The target was a YceI-like domain-containing protein, or possibly one domain of it. The site lay mostly on its β-strands, where leucine and valine side chains sat among charged ones, and extended onto nearby loops and a helical segment.

Target sequence: MRLAPALLCLFAATAAAQTDRTWKLTKASLTYHMSHPVHEVDGTSHSALGKGVCHAGTCDFLIAVPVKTFDSGDSNRDLHMLQVTRGAEFPLVTVRVRIAEDRLQQPTLDCDLEVTFSGNTAHYAHVPFQQTVTGEDHHITGTVPATVADFKIPPPSFLMMPIKNEIPIKVDMTWR

Starting design, a 64-residue minibinder: SPLLYFALKFLEYVESSNSAISRRALERVRRALRASGDGDGSSDDASLRAAVEMRLDVFIEAAR

The predicted pose of the binder on its target:
Amino acid sequence: MRLAPALLCLFAATAAAQTDRTWKLTKASLTYHMSHPVHEVDGTSHSALGKGVCHAGTCDFLIAVPVKTFDSGDSNRDLHMLQVTRGAEFPLVTVRVRIAEDRLQQPTLDCDLEVTFSGNTAHYAHVPFQQTVTGEDHHITGTVPATVADFKIPPPSFLMMPIKNEIPIKVDMTWR
Amino acid sequence: SPLLYFALKFLEYVESSNSAISRRALERVRRALRASGDGDGSSDDASLRAAVEMRLDVFIEAAR
Repeated sequence: MRLAPALLCLFAATAAAQTDRTWKLTKASLTYHMSHPVHEVDGTSHSALGKGVCHAGTCDFLIAVPVKTFDSGDSNRDLHMLQVTRGAEFPLVTVRVRIAEDRLQQPTLDCDLEVTFSGNTAHYAHVPFQQTVTGEDHHITGTVPATVADFKIPPPSFLMMPIKNEIPIKVDMTWR
Repeated sequence: SPLLYFALKFLEYVESSNSAISRRALERVRRALRASGDGDGSSDDASLRAAVEMRLDVFIEAAR
């Protein structure tokens, strides 16, 4: 049997899908830690929203967390934190990240973060995050070395003593 | 593109002021930006446009 010229209609469906790679935050646990001379407080939110897009080798990510969703286990404390941080005026913590797409393949991600909170923006350079990939899920963990001074938040006081300036934020996220 | 520059300034305002996020205003800007970009494939504007549209999507979702 002889080949028929150009009859191969195996189109391979090579239609150029010039789609950007998109990312979505599917699960998040963000925990702030506050220290005071006589006790320590953790507040956790599971309500972060996040998306990313990669175009022409550069990726942009935005995470938004409603401030009111941080739960310390004490509703009076959480209300006070909303008041101190001006949560009615500035209801979101946002984080922007720009990173080269080829760097997203590394087990350790060094990220430059632009964090906006309480009406102020702070920058954190070279923050290390660990990445573990399971199927389509990218599990991201790390700590943001935030301080109340970075956002011009007057440190809340208890027993006439303020909390420590450092309020590190533990990050545990899944993206796909 | 003048519309892309406007959207960028709008997002800067939304982030810095964040006192009342209007979902309807965010959706109008996103709709206009999507419509204006259909015929132009210039590289740097396309990258910025993709990032701006993604940021609009996050704020629209957060405004719920």

All structures were computed, and every gain or loss in binding was likewise a prediction rather than a measurement. Each mutant was built on the best design so far and compared with it. Swapped residues belong to the binder, and the partners they touched belong to the target.

The first swap was Arg55Glu, in the binder's third helix, where the arginine lay against target Leu62 and near the like-charged Arg96. The mutant ranked far lower. It could not be placed reliably on the target, so no contacts were available to explain why an apparently complementary charge fared badly.

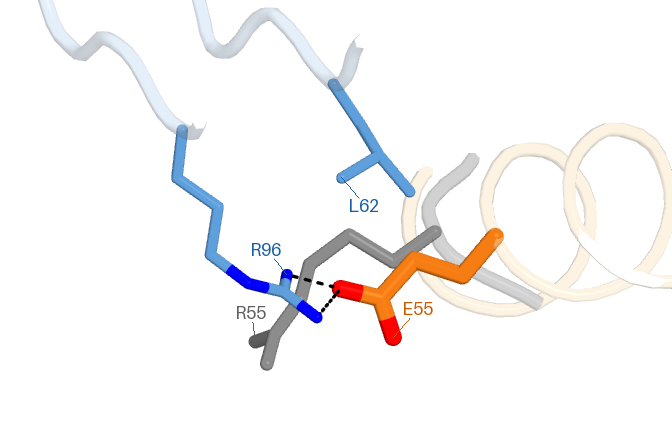
Arg55Glu beside target Leu62 and Arg96, with the old side chain gray, the new one orange and target residues blue. Only one of the repeated predictions is pictured each time, with dashes for its possible hydrogen bonds; the text goes by what most predictions agree on, which may be fewer bonds.

Asp57Tyr and Glu61Asp altered two acids in the same helix, which touched target Lys51 and Leu49, respectively. The pair was predicted to destabilize the complex greatly, and the binding mode became uncertain. Either removing the charge beside the lysine or shortening the reach toward the leucine could have been responsible.

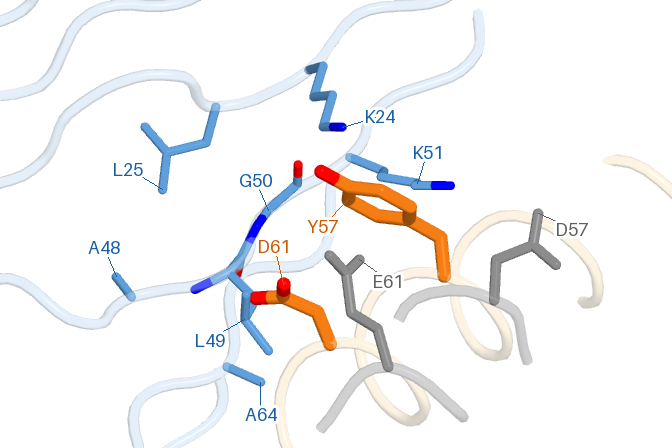
Asp57Tyr and Glu61Asp, laid onto the earlier design's pose, near target Leu49 and Lys51.

Arg55Trp put a bulky aromatic ring in place of the arginine next to target Leu62 and Arg96. This mutant was expected to be a much weaker binder. No dependable pose emerged, suggesting that removing the charge repulsion was not sufficient in itself.

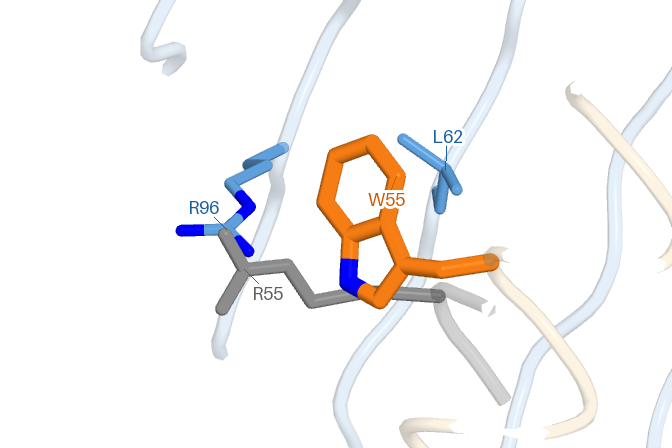
Arg55Trp with target Leu62 and Arg96.

Ser19Gly changed a loop residue touching target Glu89, while Phe59Leu changed a third-helix residue resting on Leu62, Leu92 and Thr94. The mutant ranked lower. Gly19 only grazed Pro91, and Leu59 retained just Leu62, although binder Val58 gained target Gly50. The leucine probably covered too little of the patch, though a looser loop may have contributed.

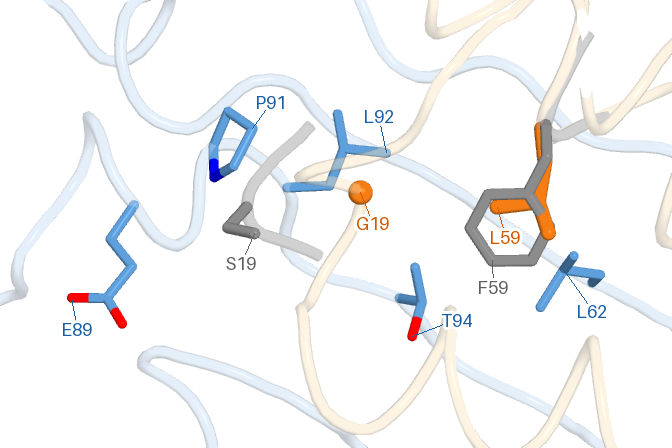
Phe59Leu and Ser19Gly with target Leu62, Glu89, Pro91, Leu92 and Thr94.

Ser47Arg, at a third-helix serine touching target His55, was combined with Arg55Glu, at the arginine beside Leu62 and Arg96. The pair was predicted to stabilize the complex and became the best design so far. Arg47 lay along His55 and Thr58 and formed a salt bridge with Asp60, despite the nearby Arg98. Glu55 kept Leu62 and paired with Arg96. Since Arg55Glu alone had ranked far lower, its value evidently depended on context, perhaps on Arg47 anchoring the helix.

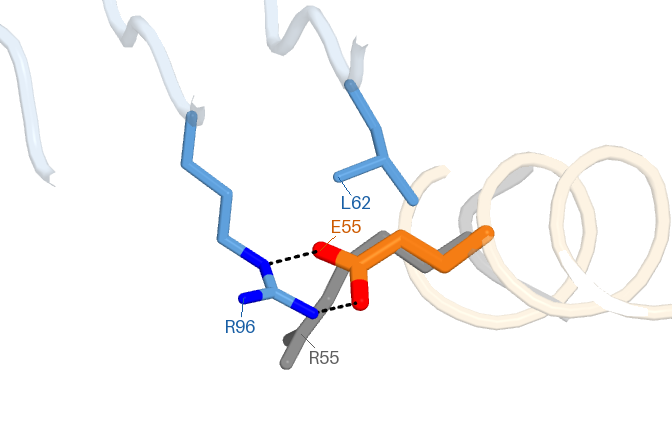
Arg55Glu with target Leu62 and Arg96.

Ser19Pro and Arg47Gln replaced the loop serine, now only brushing target Glu89, and the arginine bridging to Asp60. The mutant was predicted to bind far more weakly, and its position was unresolved. Glutamine cannot form a salt bridge and proline constrains the backbone, but the two effects were not separated.

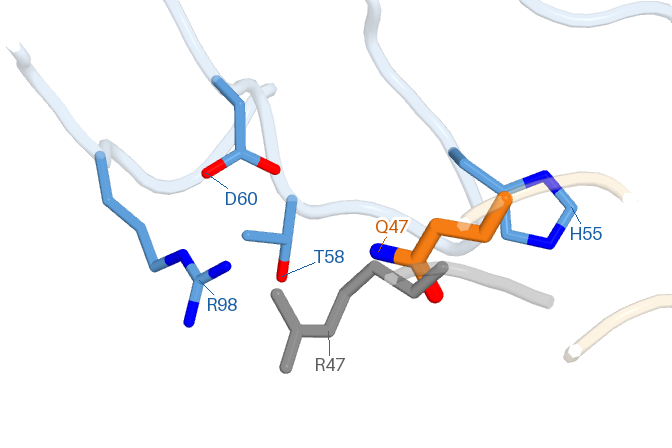
Arg47Gln with target His55, Thr58, Asp60 and Arg98.

Asp57Asn exchanged an acid for its amide at a position that now formed a salt bridge with target Lys51. This single swap was expected to hurt severely and left no reliable pose. Because asparagine is nearly the same size as aspartate, the negative charge was probably what mattered.

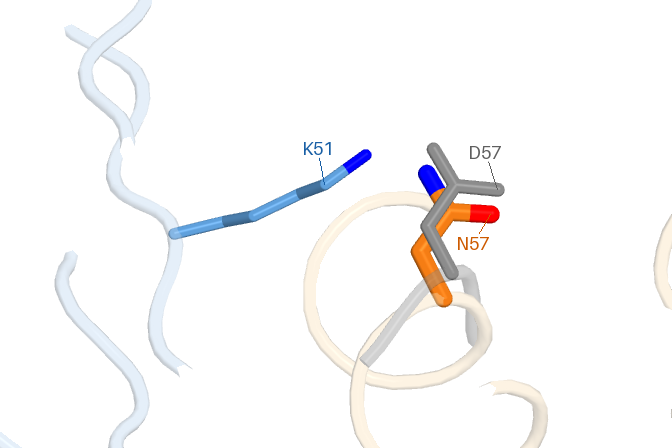
Asp57Asn, laid onto the earlier design's pose, beside target Lys51.

Glu55Pro replaced the partner of target Arg96, and Val58Tyr enlarged a side chain seated against Lys51 and Leu62. The mutant ranked far lower and could not be docked with confidence. Proline could have disrupted both the helix and the salt bridge, and tyrosine may have been too large.

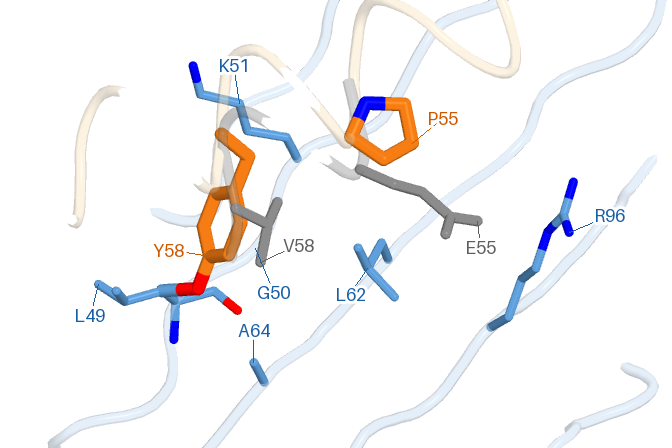
Val58Tyr and Glu55Pro with target residues including Lys51, Leu62 and Arg96.

Phe59Trp enlarged the ring that covered target Leu62, Leu92 and Thr94. It was predicted to destabilize the complex sharply, leaving the pose in doubt. Taken with the earlier leucine-containing mutant, this suggested a space suited to phenylalanine's size and shape.

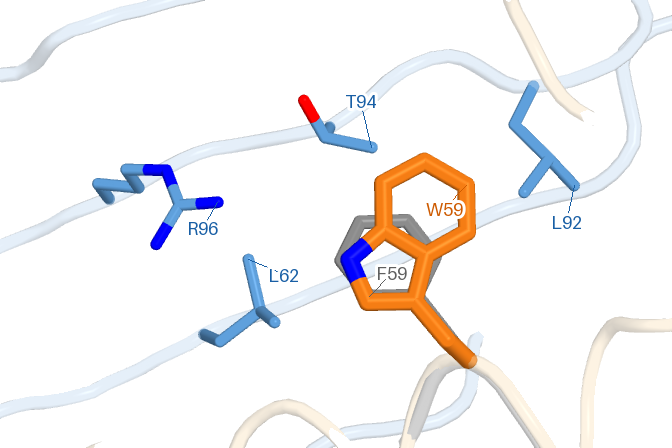
Phe59Trp with target Leu62, Leu92, Thr94 and Arg96.

Asp57Gln and Glu61Asn neutralized the acids that met target Lys51 and Leu49. A much weaker binder was expected, with no trustworthy placement. Loss of the Lys51 salt bridge could have sufficed, as with Asp57Asn, so the part played by position 61 remained unknown.

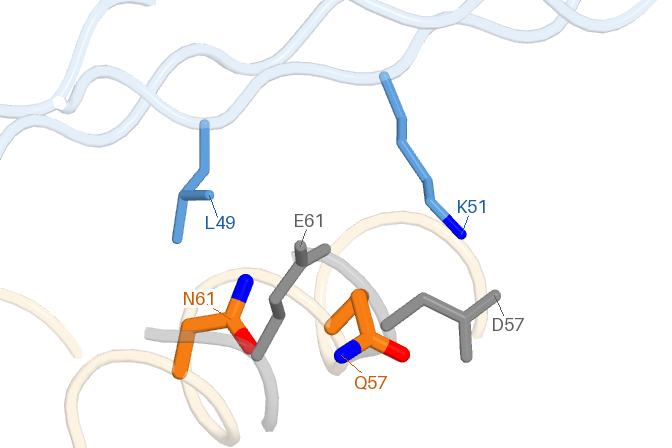
Asp57Gln and Glu61Asn, laid onto the earlier design's pose, with target Leu49 and Lys51.

Ala51Arg lengthened a small third-helix residue that touched target Asp60. The mutant was predicted to bind more tightly, and the swap was carried forward. Arg51 lay against Asp60, though also near the like-charged Arg98. No salt bridge was evident, so the gain may have reflected fuller packing and a general attraction to the aspartate. In this design, binder Arg47 still touched His55 and Thr58 but no longer bridged to Asp60.

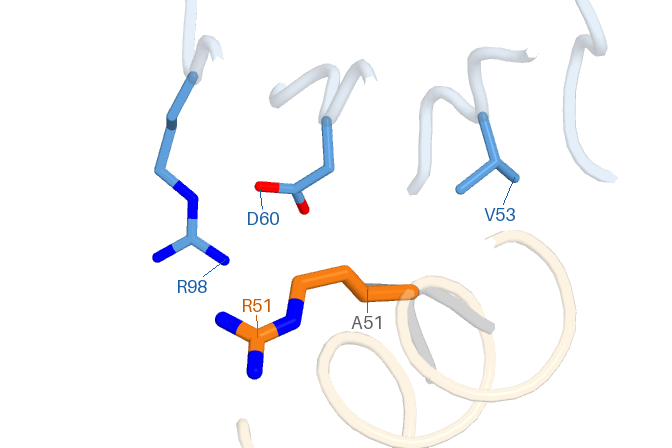
Ala51Arg with target Val53, Asp60 and Arg98.

Glu55Arg restored the original residue at the position paired with target Arg96, and Glu61Gln neutralized the one touching Leu49. Together they were expected to hurt badly, and no convincing pose was found. Renewed repulsion from Arg96 was a plausible cause, although the second swap could not be excluded.

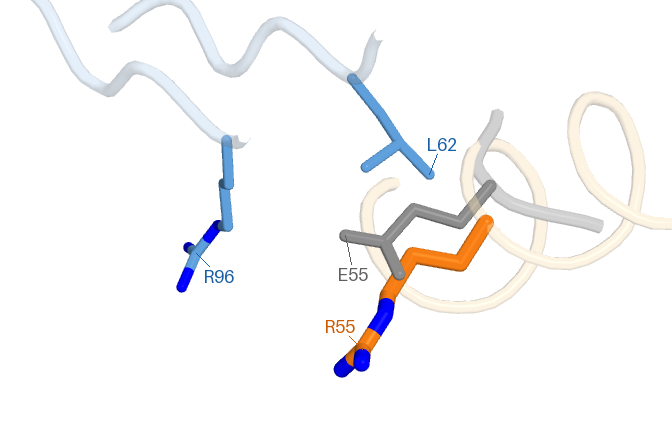
Glu55Arg with target Leu62 and Arg96.

Arg47Ser and Glu55Arg reverted the residue lying on target His55 and Thr58 and the one bridging to Arg96. The mutant ranked far lower. Ser47 kept only His55, Arg55 again faced a like charge, and the binder shifted. Binder Asn18 gained hydrogen bonds to target Thr94 and the Thr116 backbone, but binder Glu15 lost its bond to Thr94 and binder Ala50 left target Val53. Arg51 apparently could not preserve the arrangement without the reverted pair.

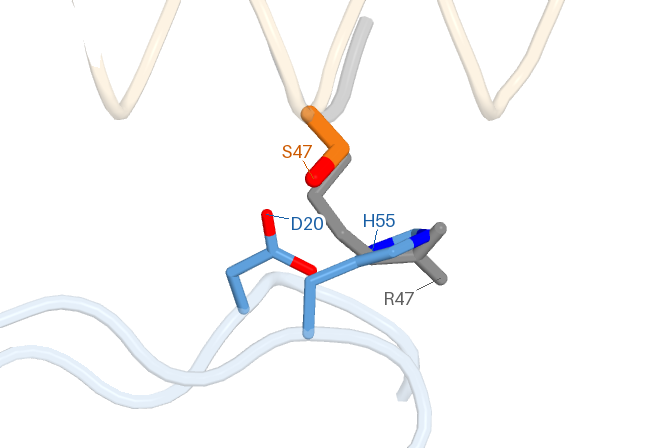
Arg47Ser, with the old binder laid onto the new pose, near target Asp20 and His55.

Arg47Ser and Arg51Ser shortened both arginines, one touching target His55 and Thr58 and the other Asp60. The mutant was predicted to bind more weakly. Ser47 lost Thr58, while Ser51 hydrogen-bonded to Asp60. That bond seemingly did not compensate for the lost reach and positive charge.

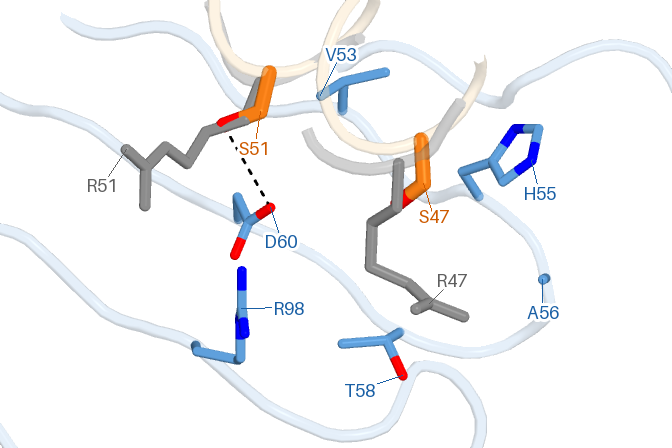
Arg47Ser and Arg51Ser with target residues including His55, Thr58, Asp60 and Arg98.

Asn18Gln extended a loop residue touching target Pro91, and Glu53Leu changed a third-helix residue with no lasting target contact. The mutant was expected to be a stronger binder, and both swaps were kept. Gln18 reached Phe90, Pro91 and Leu92 and hydrogen-bonded to the Leu92 backbone. Binder Ser19 and Ala46 also gained contact with target Glu89 and His55, respectively. The longer amide offered the more direct explanation, but Leu53, still without a steady partner, might have helped by stabilizing the helix.

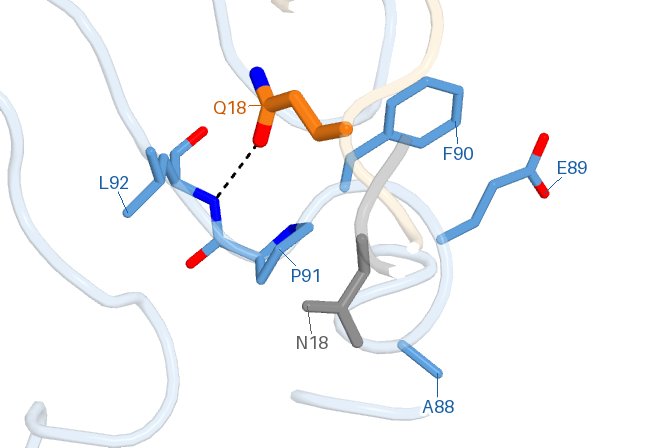
Asn18Gln with target residues including Phe90, Pro91 and Leu92.

Ser19Leu replaced a serine that touched target Glu89 and shared a backbone hydrogen bond with it, while Arg47Thr shortened the arginine on His55 and Thr58. The mutant ranked lower. Leu19 only skimmed Glu89, and Thr47 made faint contact with His55, Asp60 and Arg98. Binder Gln18 lost Pro91 and Leu92, including its hydrogen bond. New contacts from Gln18 to Glu89 and from binder Ala50 to His55 apparently did not offset these losses in both loop and helix.

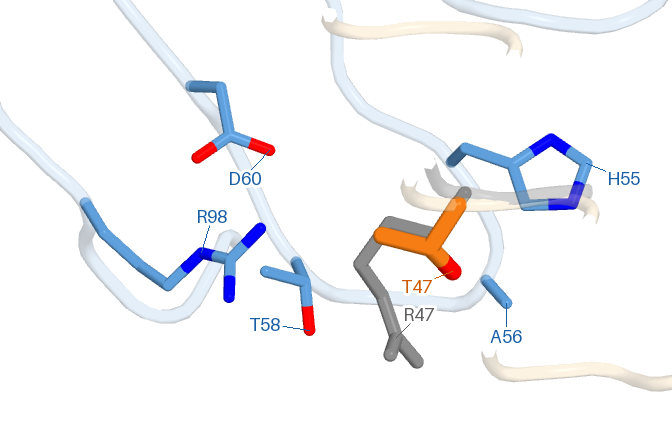
Arg47Thr with target residues including His55, Thr58, Asp60 and Arg98.

The best design overall carried Asn18Gln, Ser47Arg, Ala51Arg, Glu53Leu and Arg55Glu. It ranked far higher than the starting design, and its interface was predicted with confidence.

Final design: SPLLYFALKFLEYVESSQSAISRRALERVRRALRASGDGDGSSDDARLRARVLMELDVFIEAAR

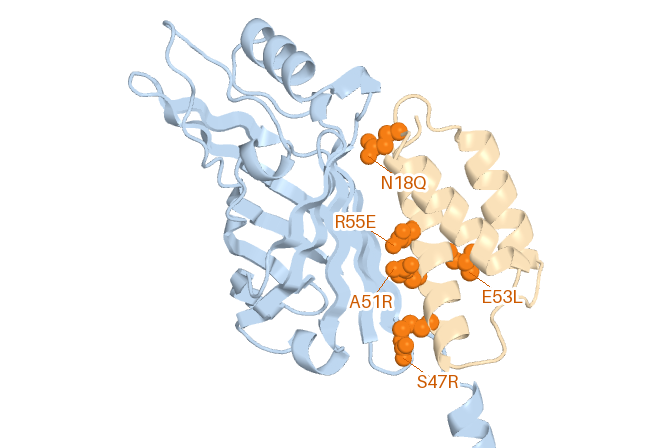
The final complex, with the target pale blue, the binder pale orange and side chains that differ from the start as orange spheres.

The predictions favored a helix laid across the target's strands with a nonpolar center. Binder Met54, never varied, spanned target Lys51 to Val53 and Asp60 to Leu62, while binder Val58, Phe59 and Ala62 covered the patch around target Leu62 and Leu92. Around this center, the models preferred binder Asp57 opposite target Lys51 and long, basic side chains at binder positions 47 and 51, toward target His55, Thr58 and Asp60. Binder Glu55 suited target Arg96, but gave a gain only alongside Arg47. Binder Glu15 also engaged target Arg96 and Thr94, and binder Gln18 and Ser19 held the target's Glu89 to Leu92 stretch with hydrogen bonds to its backbone.

The clearest things to avoid, by these predictions, were neutralizing Asp57 and putting tryptophan at position 55 or 59. Shortening Arg47 or Phe59, enlarging Val58, introducing proline, and replacing Ser19 or Glu61 also accompanied lower rankings, but only in combined swaps, so those cautions were less certain.